The target is a polymerase beta nucleotidyltransferase domain-containing protein from Collinsella.

Target sequence: MKYLVEDCENPSIPVNTLADAASRARAVFSDYPCVVKAVLFGSFSRGEQTDASDVDFFLGLDSTCASSDYLSLLDSLASALGRDVDVTVKLKGATDRFVYNLKTEGRLIYDRARNRDIPSNAA

Starting minibinder: GRRRLIDVESDLGAELEAARAFYRAVRDDPAERRRQFAAPRARRLRDENIEAFLREVVAFIRVLAEESGDDEDFTFDSLQEIARILRARGIRPV

Predicted starting complex, target first:
């Protein structure tokens, strides 16, 4: 069977710092109401990223997240960051090492509740 | 972007075989298998064309869809693998 597809736009210039990755990712998450929280971790959080590094996220998603929303989110993140992304959405079944690394390296970069409750010019 | 028609097997076959081989290797690791199969499920797509495309891709990889035989919901790990395949080809389903 044949399916209609669209060629993707060129990705942005690759992020190279945690601060830039977080800033661009927040802009993407703000367009996706199903994203409750986002934690950035991995090499970007440790300052060990290379030109080949993915950007690692742990995302909290609510029940409104359809499969099409998630695919769109992954595409938007990779395009905005100019890098492949690696997303984890649940800790159930995760190894103790994975959970430890997330807790020690993880940086909460997006919180839907704070984004809705705190104006950009809160003075 | 430019729109065109693709055939899953003939146009994505190499990427799908790589994904299938990777998932089988992960499946045979009990700790990693628990992580992959315990992932929360995304809600079913509302767009019939996108859903049919994703179901055909998942059916090709079969091992990834085994846990959801009669279930039409997708796991987030399956969708992430599909997204990587689509990005390798520079496309998205419409």
């Amino acid at each position: 069977m044949k399916y209609l597809v669209e060629d993707c736009e060129n990705p942005s210039i690759p992020v190279n710092t945690l601060a830039d990755a977080a800033s661009r990712a927040r802009a993407v998450f703000s367009d996706y109401p199903c994203v409750v929280k986002a934690v950035l971790f991995g090499s970007f959080s440790r300052g060990e990223q290379t030109d080949a590094s993915d950007v690692d996220f742990f995302l909290g998603l609510d029940s409104t997240c359809a499969s099409s929303d998630y695919l769109s989110l992954l595409d938007s993140l990779a395009s905005a960051l100019g890098r492949d992304v690696d997303v984890t959405v649940k800790l159930k079944g995760a190894t103790d090492r994975f959970v430890y690394n997330l807790k020690t390296e993880g940086r909460l970069i997006y919180d839907r509740a704070r984004n809705r409750d705190i104006p950009s010019n809160a003075a | 972007g430019r729109r065109r028609l693709i055939d899953v097997e003939s146009d994505l076959g190499a990427e799908l075989e790589a994904a299938r081989a990777f998932y089988r290797a992960v499946r045979d690791d009990p700790a990693e298998r628990r992580r992959q199969f315990a992932a929360p499920r995304a809600r079913r797509l509302r767009d019939e064309n996108i859903e049919a495309f994703l179901r055909e891709v998942v059916a090709f990889i079969r091992v990834l869809a085994e846990e959801s035989g009669d279930d039409e919901d997708f796991t987030f790990d399956s969708l992430q693998e599909i997204a990587r395949i689509l990005r390798a080809r520079g496309i998205r389903p419409v």

All structures and binding outcomes described here were predicted by computation, and none was measured.

## Mutant 1: Glu56Tyr/Arg84Thr/Ile91Leu

The starting design served as the first reference. Its Glu56, in helix 3, had no lasting target contact; Arg84, in helix 4, hydrogen-bonded to the backbone of target Val85; and Ile91, in strand 2, packed against target Val5.

The predicted effect was strongly negative. Tyr56 and Thr84 made no stable contacts, while Leu91 touched target Val5 and Asp7. Binder Gln80 gained a hydrogen bond to target Asp86, but binder Arg2 lost its backbone bond to Asp7. Threonine may have been too short to replace the arginine, although the three mutations could not be separated.

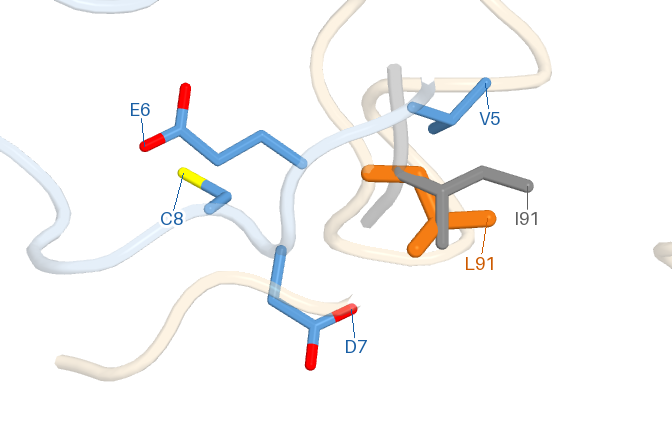
Ile91Leu near target Val5, Glu6 and Asp7, with the old side chain gray, the new one orange and target residues blue. The close-ups each come from a single predicted structure, whose polar contacts are dashed; the discussion ignores those that don't recur across predictions.

## Mutant 2: Gly1Lys/Pro40Asp/Arg43Tyr

Binder Gly1 only grazed target Asp7. Pro40, in helix 2, and Arg43, in a loop, made no persistent contact with the target.

Together these had a large negative predicted effect, and the binder could no longer be placed reliably. The old contacts did not explain this; a disturbance of the binder's own fold was one possibility.

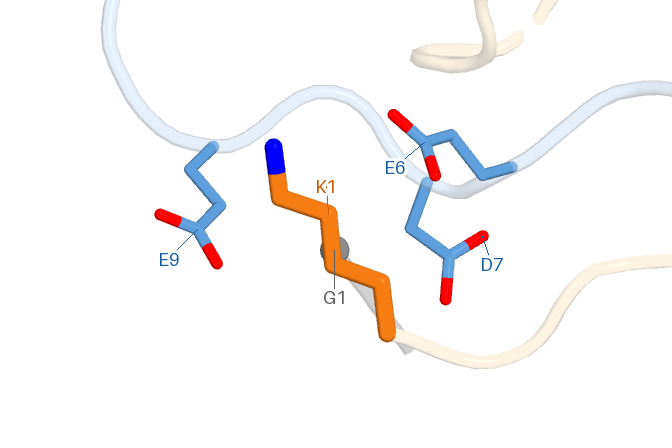
Gly1Lys beside target Glu6, Asp7 and Glu9.

## Mutant 3: Arg87Ile

From helix 4, binder Arg87 formed a salt bridge with target Asp75, packed against Ala78 and hydrogen-bonded to Ser79.

The predicted effect of this single mutation was sharply negative, leaving no trustworthy model of the complex. Isoleucine is short, uncharged and unable to hydrogen-bond through its side chain, so it probably could not satisfy this polar patch of the target's helix.

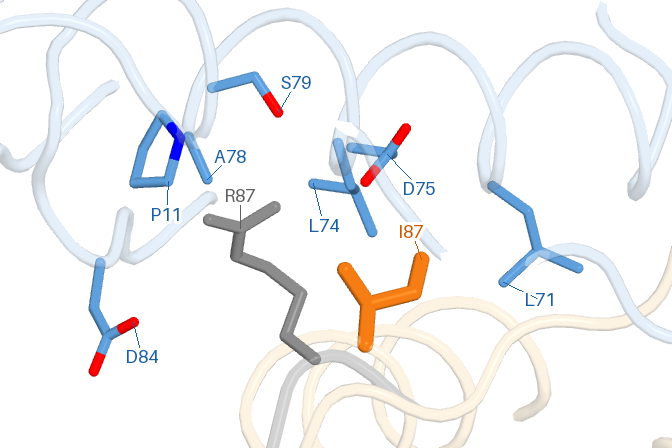
Arg87Ile laid onto the reference's pose, near target Asp75, Ala78 and Ser79.

## Mutant 4: Val8Pro/Arg46Leu/Gly90Met

Binder Val8, in strand 1, rested against target Tyr3. Of the two loop residues, Arg46 had no regular target contact and Gly90 brushed target Glu6.

The predicted effect was heavily negative, and the binding arrangement became uncertain. Proline lacks the backbone NH used in strand pairing, and glycine allows turns that methionine resists. Either could have mattered, but no mutation was tested alone.

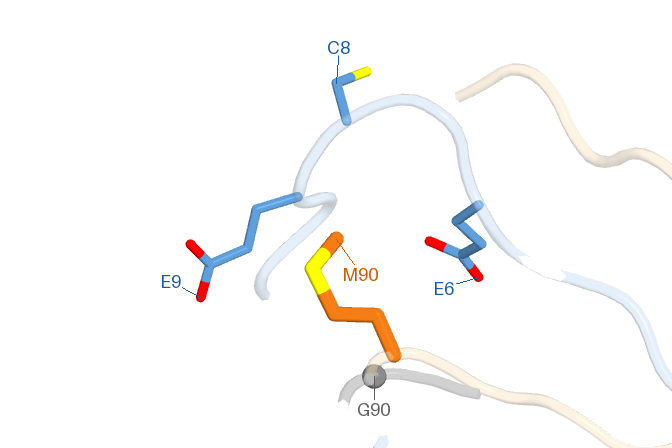
Gly90Met next to target Glu6, Cys8 and Glu9.

## Mutant 5: Phe76Tyr

Binder Phe76, in helix 4, lay against a hydrophobic patch formed by target Leu61, Tyr70 and Val89.

Here the predicted effect was positive, and this mutant became the reference. Tyr76 kept the same partners, while contact with target Leu71 passed from binder Leu79 to Leu86. The retained ring presumably preserved the packing. No hydrogen bond to the target appeared for the added hydroxyl, so the source of the gain was unclear.

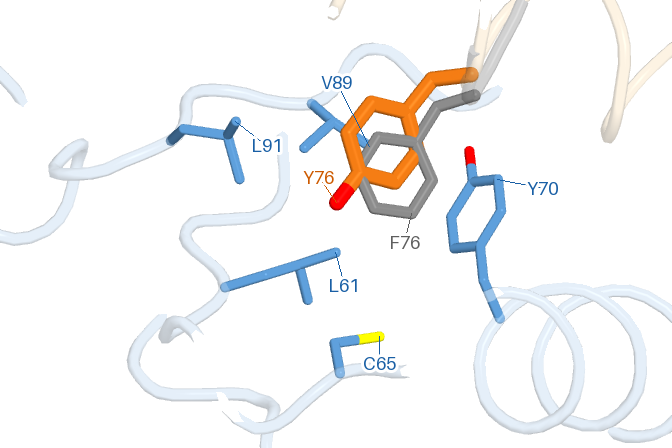
Phe76Tyr among target Leu61, Tyr70, Val89 and Leu91.

## Mutant 6: Leu54Arg

Binder Leu54, in helix 3, packed against the side chain of target Tyr3.

Arginine had a strongly negative predicted effect, with no dependable placement of the binder. A long, charged side chain was probably hard to accommodate where leucine had covered the aromatic ring, and it may also have unsettled the binder's own packing.

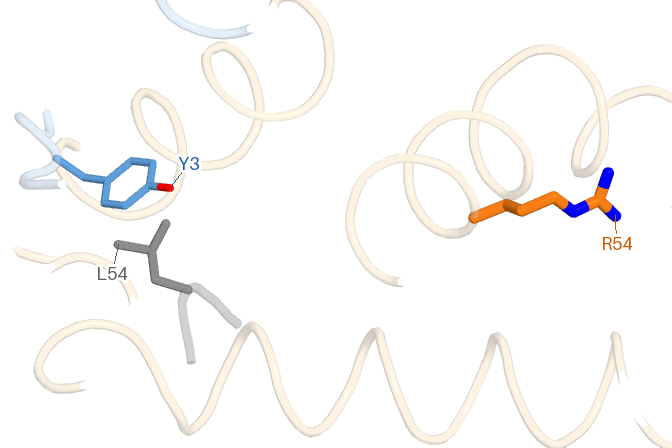
Leu54Arg laid onto the reference's pose, beside target Tyr3.

## Mutant 7: Arg4Leu/Ala65Glu/Asp73Ala

Binder Arg4, in strand 1, paired backbone to backbone with target Val5. Neither Ala65, in helix 3, nor Asp73, in helix 4, consistently touched the target.

The predicted effect was neutral, so the reference stood. Leu4 kept the pairing, Glu65 packed against and hydrogen-bonded to target Ser67, and Ala73 just reached target Lys90 and Lys92. Binder Arg3 gained a salt bridge to target Glu6, binder Ile6 lost its packing on Val5, and contact with target Leu71 shifted from binder Ile82 and Leu86 to Leu79. These gains and losses may have cancelled.

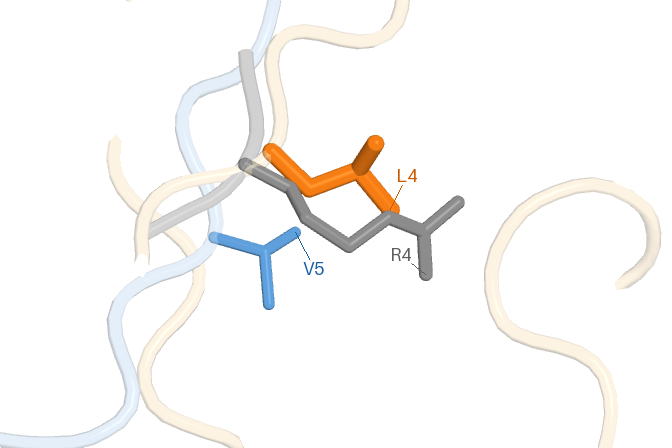
Arg4Leu opposite target Val5.

## Mutant 8: Leu79Phe

In the reference, binder Leu79 extended from helix 4 to meet target Ser67 and Tyr70.

The predicted effect was negative by a wide margin, and no reliable complex emerged. Both residues are hydrophobic, which pointed to shape as the problem: a larger, rigid ring probably did not fit against this target helix.

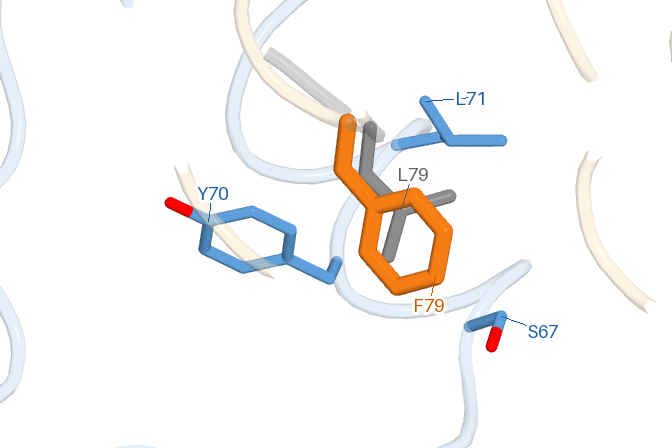
Leu79Phe facing target Ser67, Tyr70 and Leu71.

## Mutant 9: Arg4Leu/Glu72Pro/Val94Gln

Binder Arg4 shared a backbone hydrogen bond with target Val5, and Glu72, in helix 4, had no stable target partner. The terminal Val94 bonded to the backbone of target Lys2 and packed against Lys2, Tyr3 and Leu4.

This combination was essentially neutral in its predicted effect and was not kept. Leu4 and Gln94 preserved the backbone bonds, although Gln94 lost touch with target Tyr3, and Pro72 made no lasting contact. Main-chain pairing can survive side-chain changes, which likely explained the tolerance at positions 4 and 94.

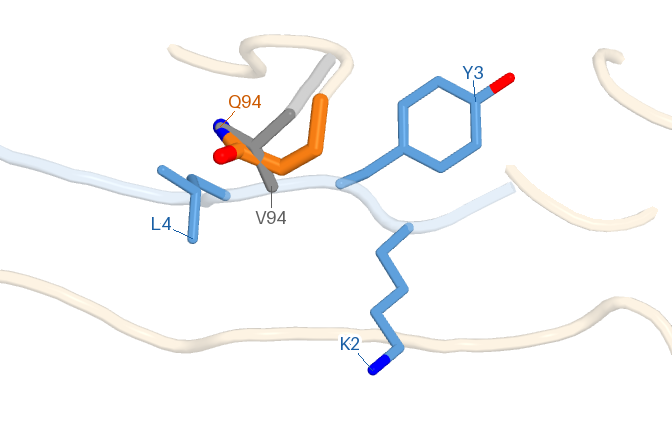
Val94Gln alongside target Lys2, Tyr3 and Leu4.

## Mutant 10: Tyr76Asn

Binder Tyr76 covered target Leu61, Tyr70 and Val89 with its ring.

A large negative predicted effect followed, and the binder's position became doubtful. Small, polar asparagine probably left the hydrophobic patch poorly filled, whereas both phenylalanine and tyrosine had offered it a broad nonpolar face.

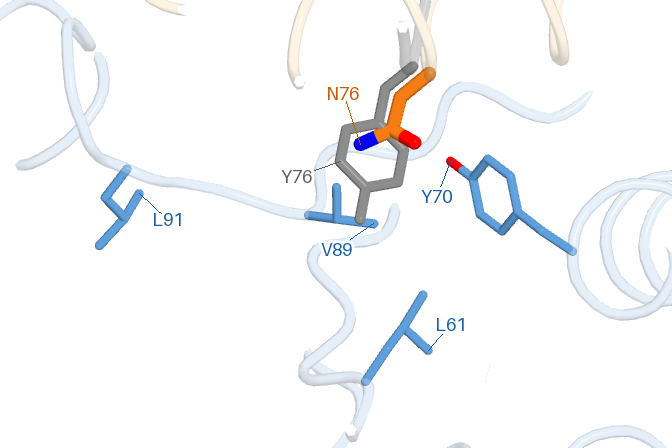
Tyr76Asn near target Leu61, Tyr70, Val89 and Leu91.

## Mutant 11: Tyr76His

The same binder tyrosine, packed against target Leu61, Tyr70 and Val89, was exchanged for histidine.

Again the predicted effect was strongly negative, without a credible bound arrangement. Histidine is aromatic, but its ring is smaller and more polar. Taken together, the variants suggested that the site needed the size and hydrophobicity of a six-membered carbon ring.

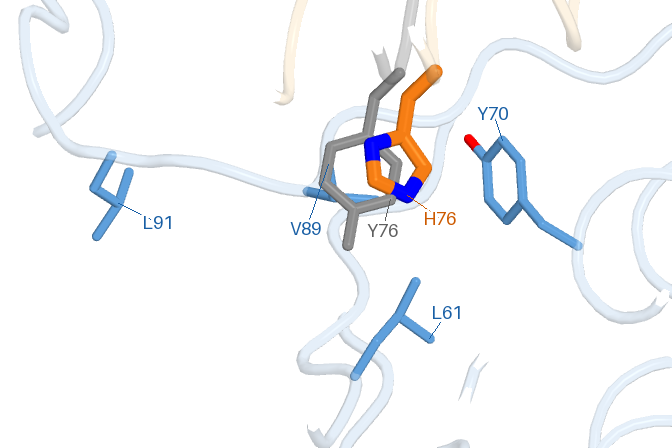
Tyr76His near target Leu61, Tyr70, Val89 and Leu91.

## Mutant 12: Pro40Leu/Ala65Glu/Val94Gln

Binder Pro40 and Ala65 had no persistent target contacts. Val94 paired with the backbone of target Lys2 and lay against Lys2, Tyr3 and Leu4.

The predicted effect was positive, and all three mutations joined Tyr76 in the new reference. Leu40 made no steady contact, Glu65 touched and hydrogen-bonded to target Ser67, and Gln94 kept the valine's partners. Binder Val8 gained a backbone bond to target Met1, binder Ile91 gained packing on Val5, and binder Leu79 took over target Leu71 from Ile82 and Leu86.

The longer strand pairing and the bond to Ser67 may have helped. However, Ala65Glu and Val94Gln had each appeared in a neutral mutant and Pro40Leu was never isolated, so the credit belonged to the combination.

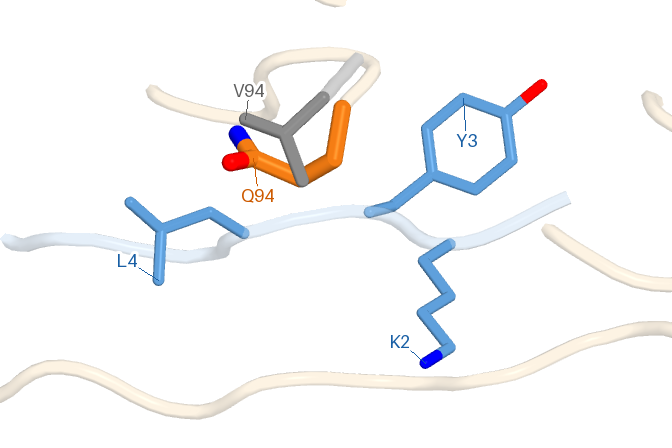
Val94Gln against target Lys2, Tyr3 and Leu4.

## Mutant 13: Arg4Leu

Binder Arg4, which held target Val5 through a backbone hydrogen bond, was now mutated alone.

The predicted effect was negligible, and arginine stayed. Leu4 made the same bond, as it had in both earlier combinations, supporting the idea that this position contributed mainly through its backbone.

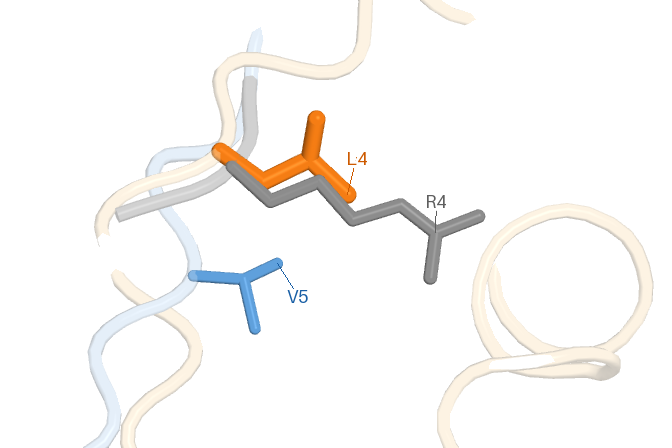
Arg4Leu across from target Val5.

## Mutant 14: Ala83Ser

Binder Ala83, in helix 4, sat against target Leu74.

Serine proved about neutral in predicted effect and was not carried forward. It still touched Leu74, probably because it is nearly as small as alanine. Binder Glu65 lost its hydrogen bond to target Ser67, which suggested that this bond was not essential.

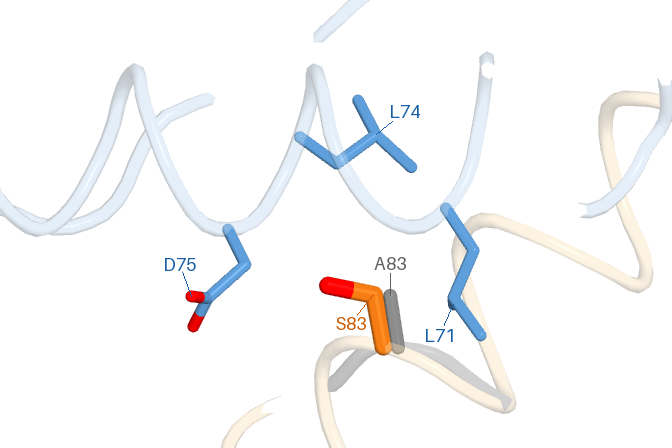
Ala83Ser near target Leu71, Leu74 and Asp75.

## Mutant 15: Arg2Ser/Leu5Glu/Ile61Tyr

Binder Arg2 hydrogen-bonded through its backbone to target Asp7. Leu5, in strand 1, packed against target Lys2, and Ile61, in helix 3, against target Leu71.

The predicted effect was strongly negative. Yet Ser2 kept the backbone bonds and added a side-chain bond to Asp7, and Glu5 still touched Lys2. Tyr61 reached target Met1, Ser67, Ser68 and Leu71 and hydrogen-bonded to Tyr3, while binder Glu72 gained a salt bridge to target Lys90. These added contacts did not explain the decline, a reminder that touching more of a target need not improve a design.

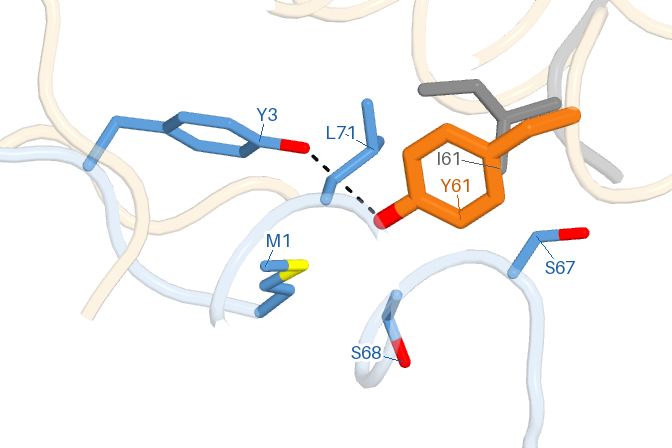
Ile61Tyr amid target Met1, Tyr3, Ser67, Ser68 and Leu71.

## Mutant 16: Ile61Tyr/Glu65Ala/Gln94Leu

Binder Ile61 touched target Leu71, and Glu65 packed against and hydrogen-bonded to target Ser67. Gln94 paired with target Lys2 and rested on Lys2, Tyr3 and Leu4.

The predicted effect was negative, and the reference was retained. Tyr61 touched target Met1 and Leu71, Ala65 lost Ser67, and Leu94 kept the glutamine's partners. Binder Leu5, Ala83 and Pro93 lost their packing against target Lys2, Leu74 and Leu71, respectively. Both mutants containing Tyr61 had fared worse, so its bulk may have displaced neighbours, but it was never tested alone.

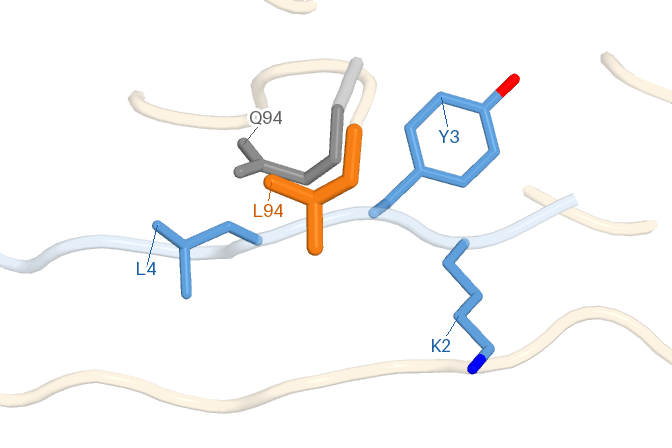
Gln94Leu beside target Lys2, Tyr3 and Leu4.

## The final design

The best design overall was mutant 12, which differed from the start by Pro40Leu/Ala65Glu/Phe76Tyr/Val94Gln. It was predicted to be far better than the starting design, and its interface was modelled with confidence.

Final sequence: GRRRLIDVESDLGAELEAARAFYRAVRDDPAERRRQFAALRARRLRDENIEAFLREVVAFIRVLEEESGDDEDFTYDSLQEIARILRARGIRPQ

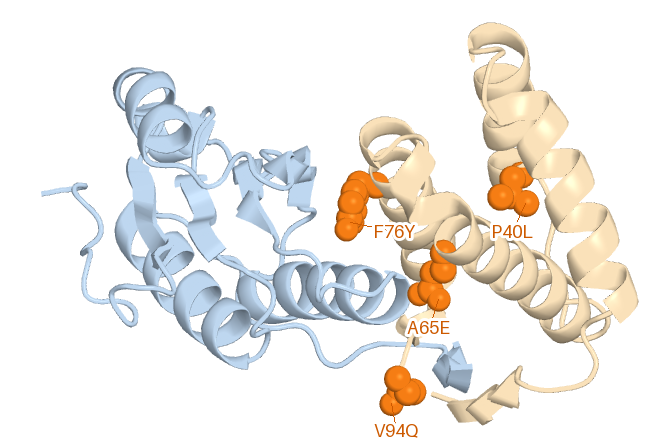
The final complex, with the target pale blue, the binder pale orange and side chains that differ from the start as orange spheres.

## What the target wants from a binder

The predictions favored backbone pairing along the target's N-terminal strand, from Met1 to Asp7, using binder residues 2 to 8 and 90 to 94. Side chains could vary at positions 4 and 94. Target Tyr3 drew hydrophobic cover from binder Leu54, Val58, Leu86, Ile91 and Pro93.

Helix 4 carried much of the remaining interface. The models preferred a large aromatic at 76, tyrosine over phenylalanine, against target Leu61, Tyr70, Val89 and Leu91. They favored leucine at 79 and arginine at 87, which joined binder Arg92 in engaging target Asp75 and Ser79. Alanine or serine suited position 83. Binder Gln80 bonded to the backbone of target Val87 and Arg84 formed a salt bridge with Asp86, although neither was tested alone.

The predictions argued most clearly against asparagine or histidine at 76, phenylalanine at 79, isoleucine at 87 and arginine at 54. Tyrosine at 61, proline at 8, threonine at 84 and methionine at 90 were suspect, but appeared only alongside other mutations.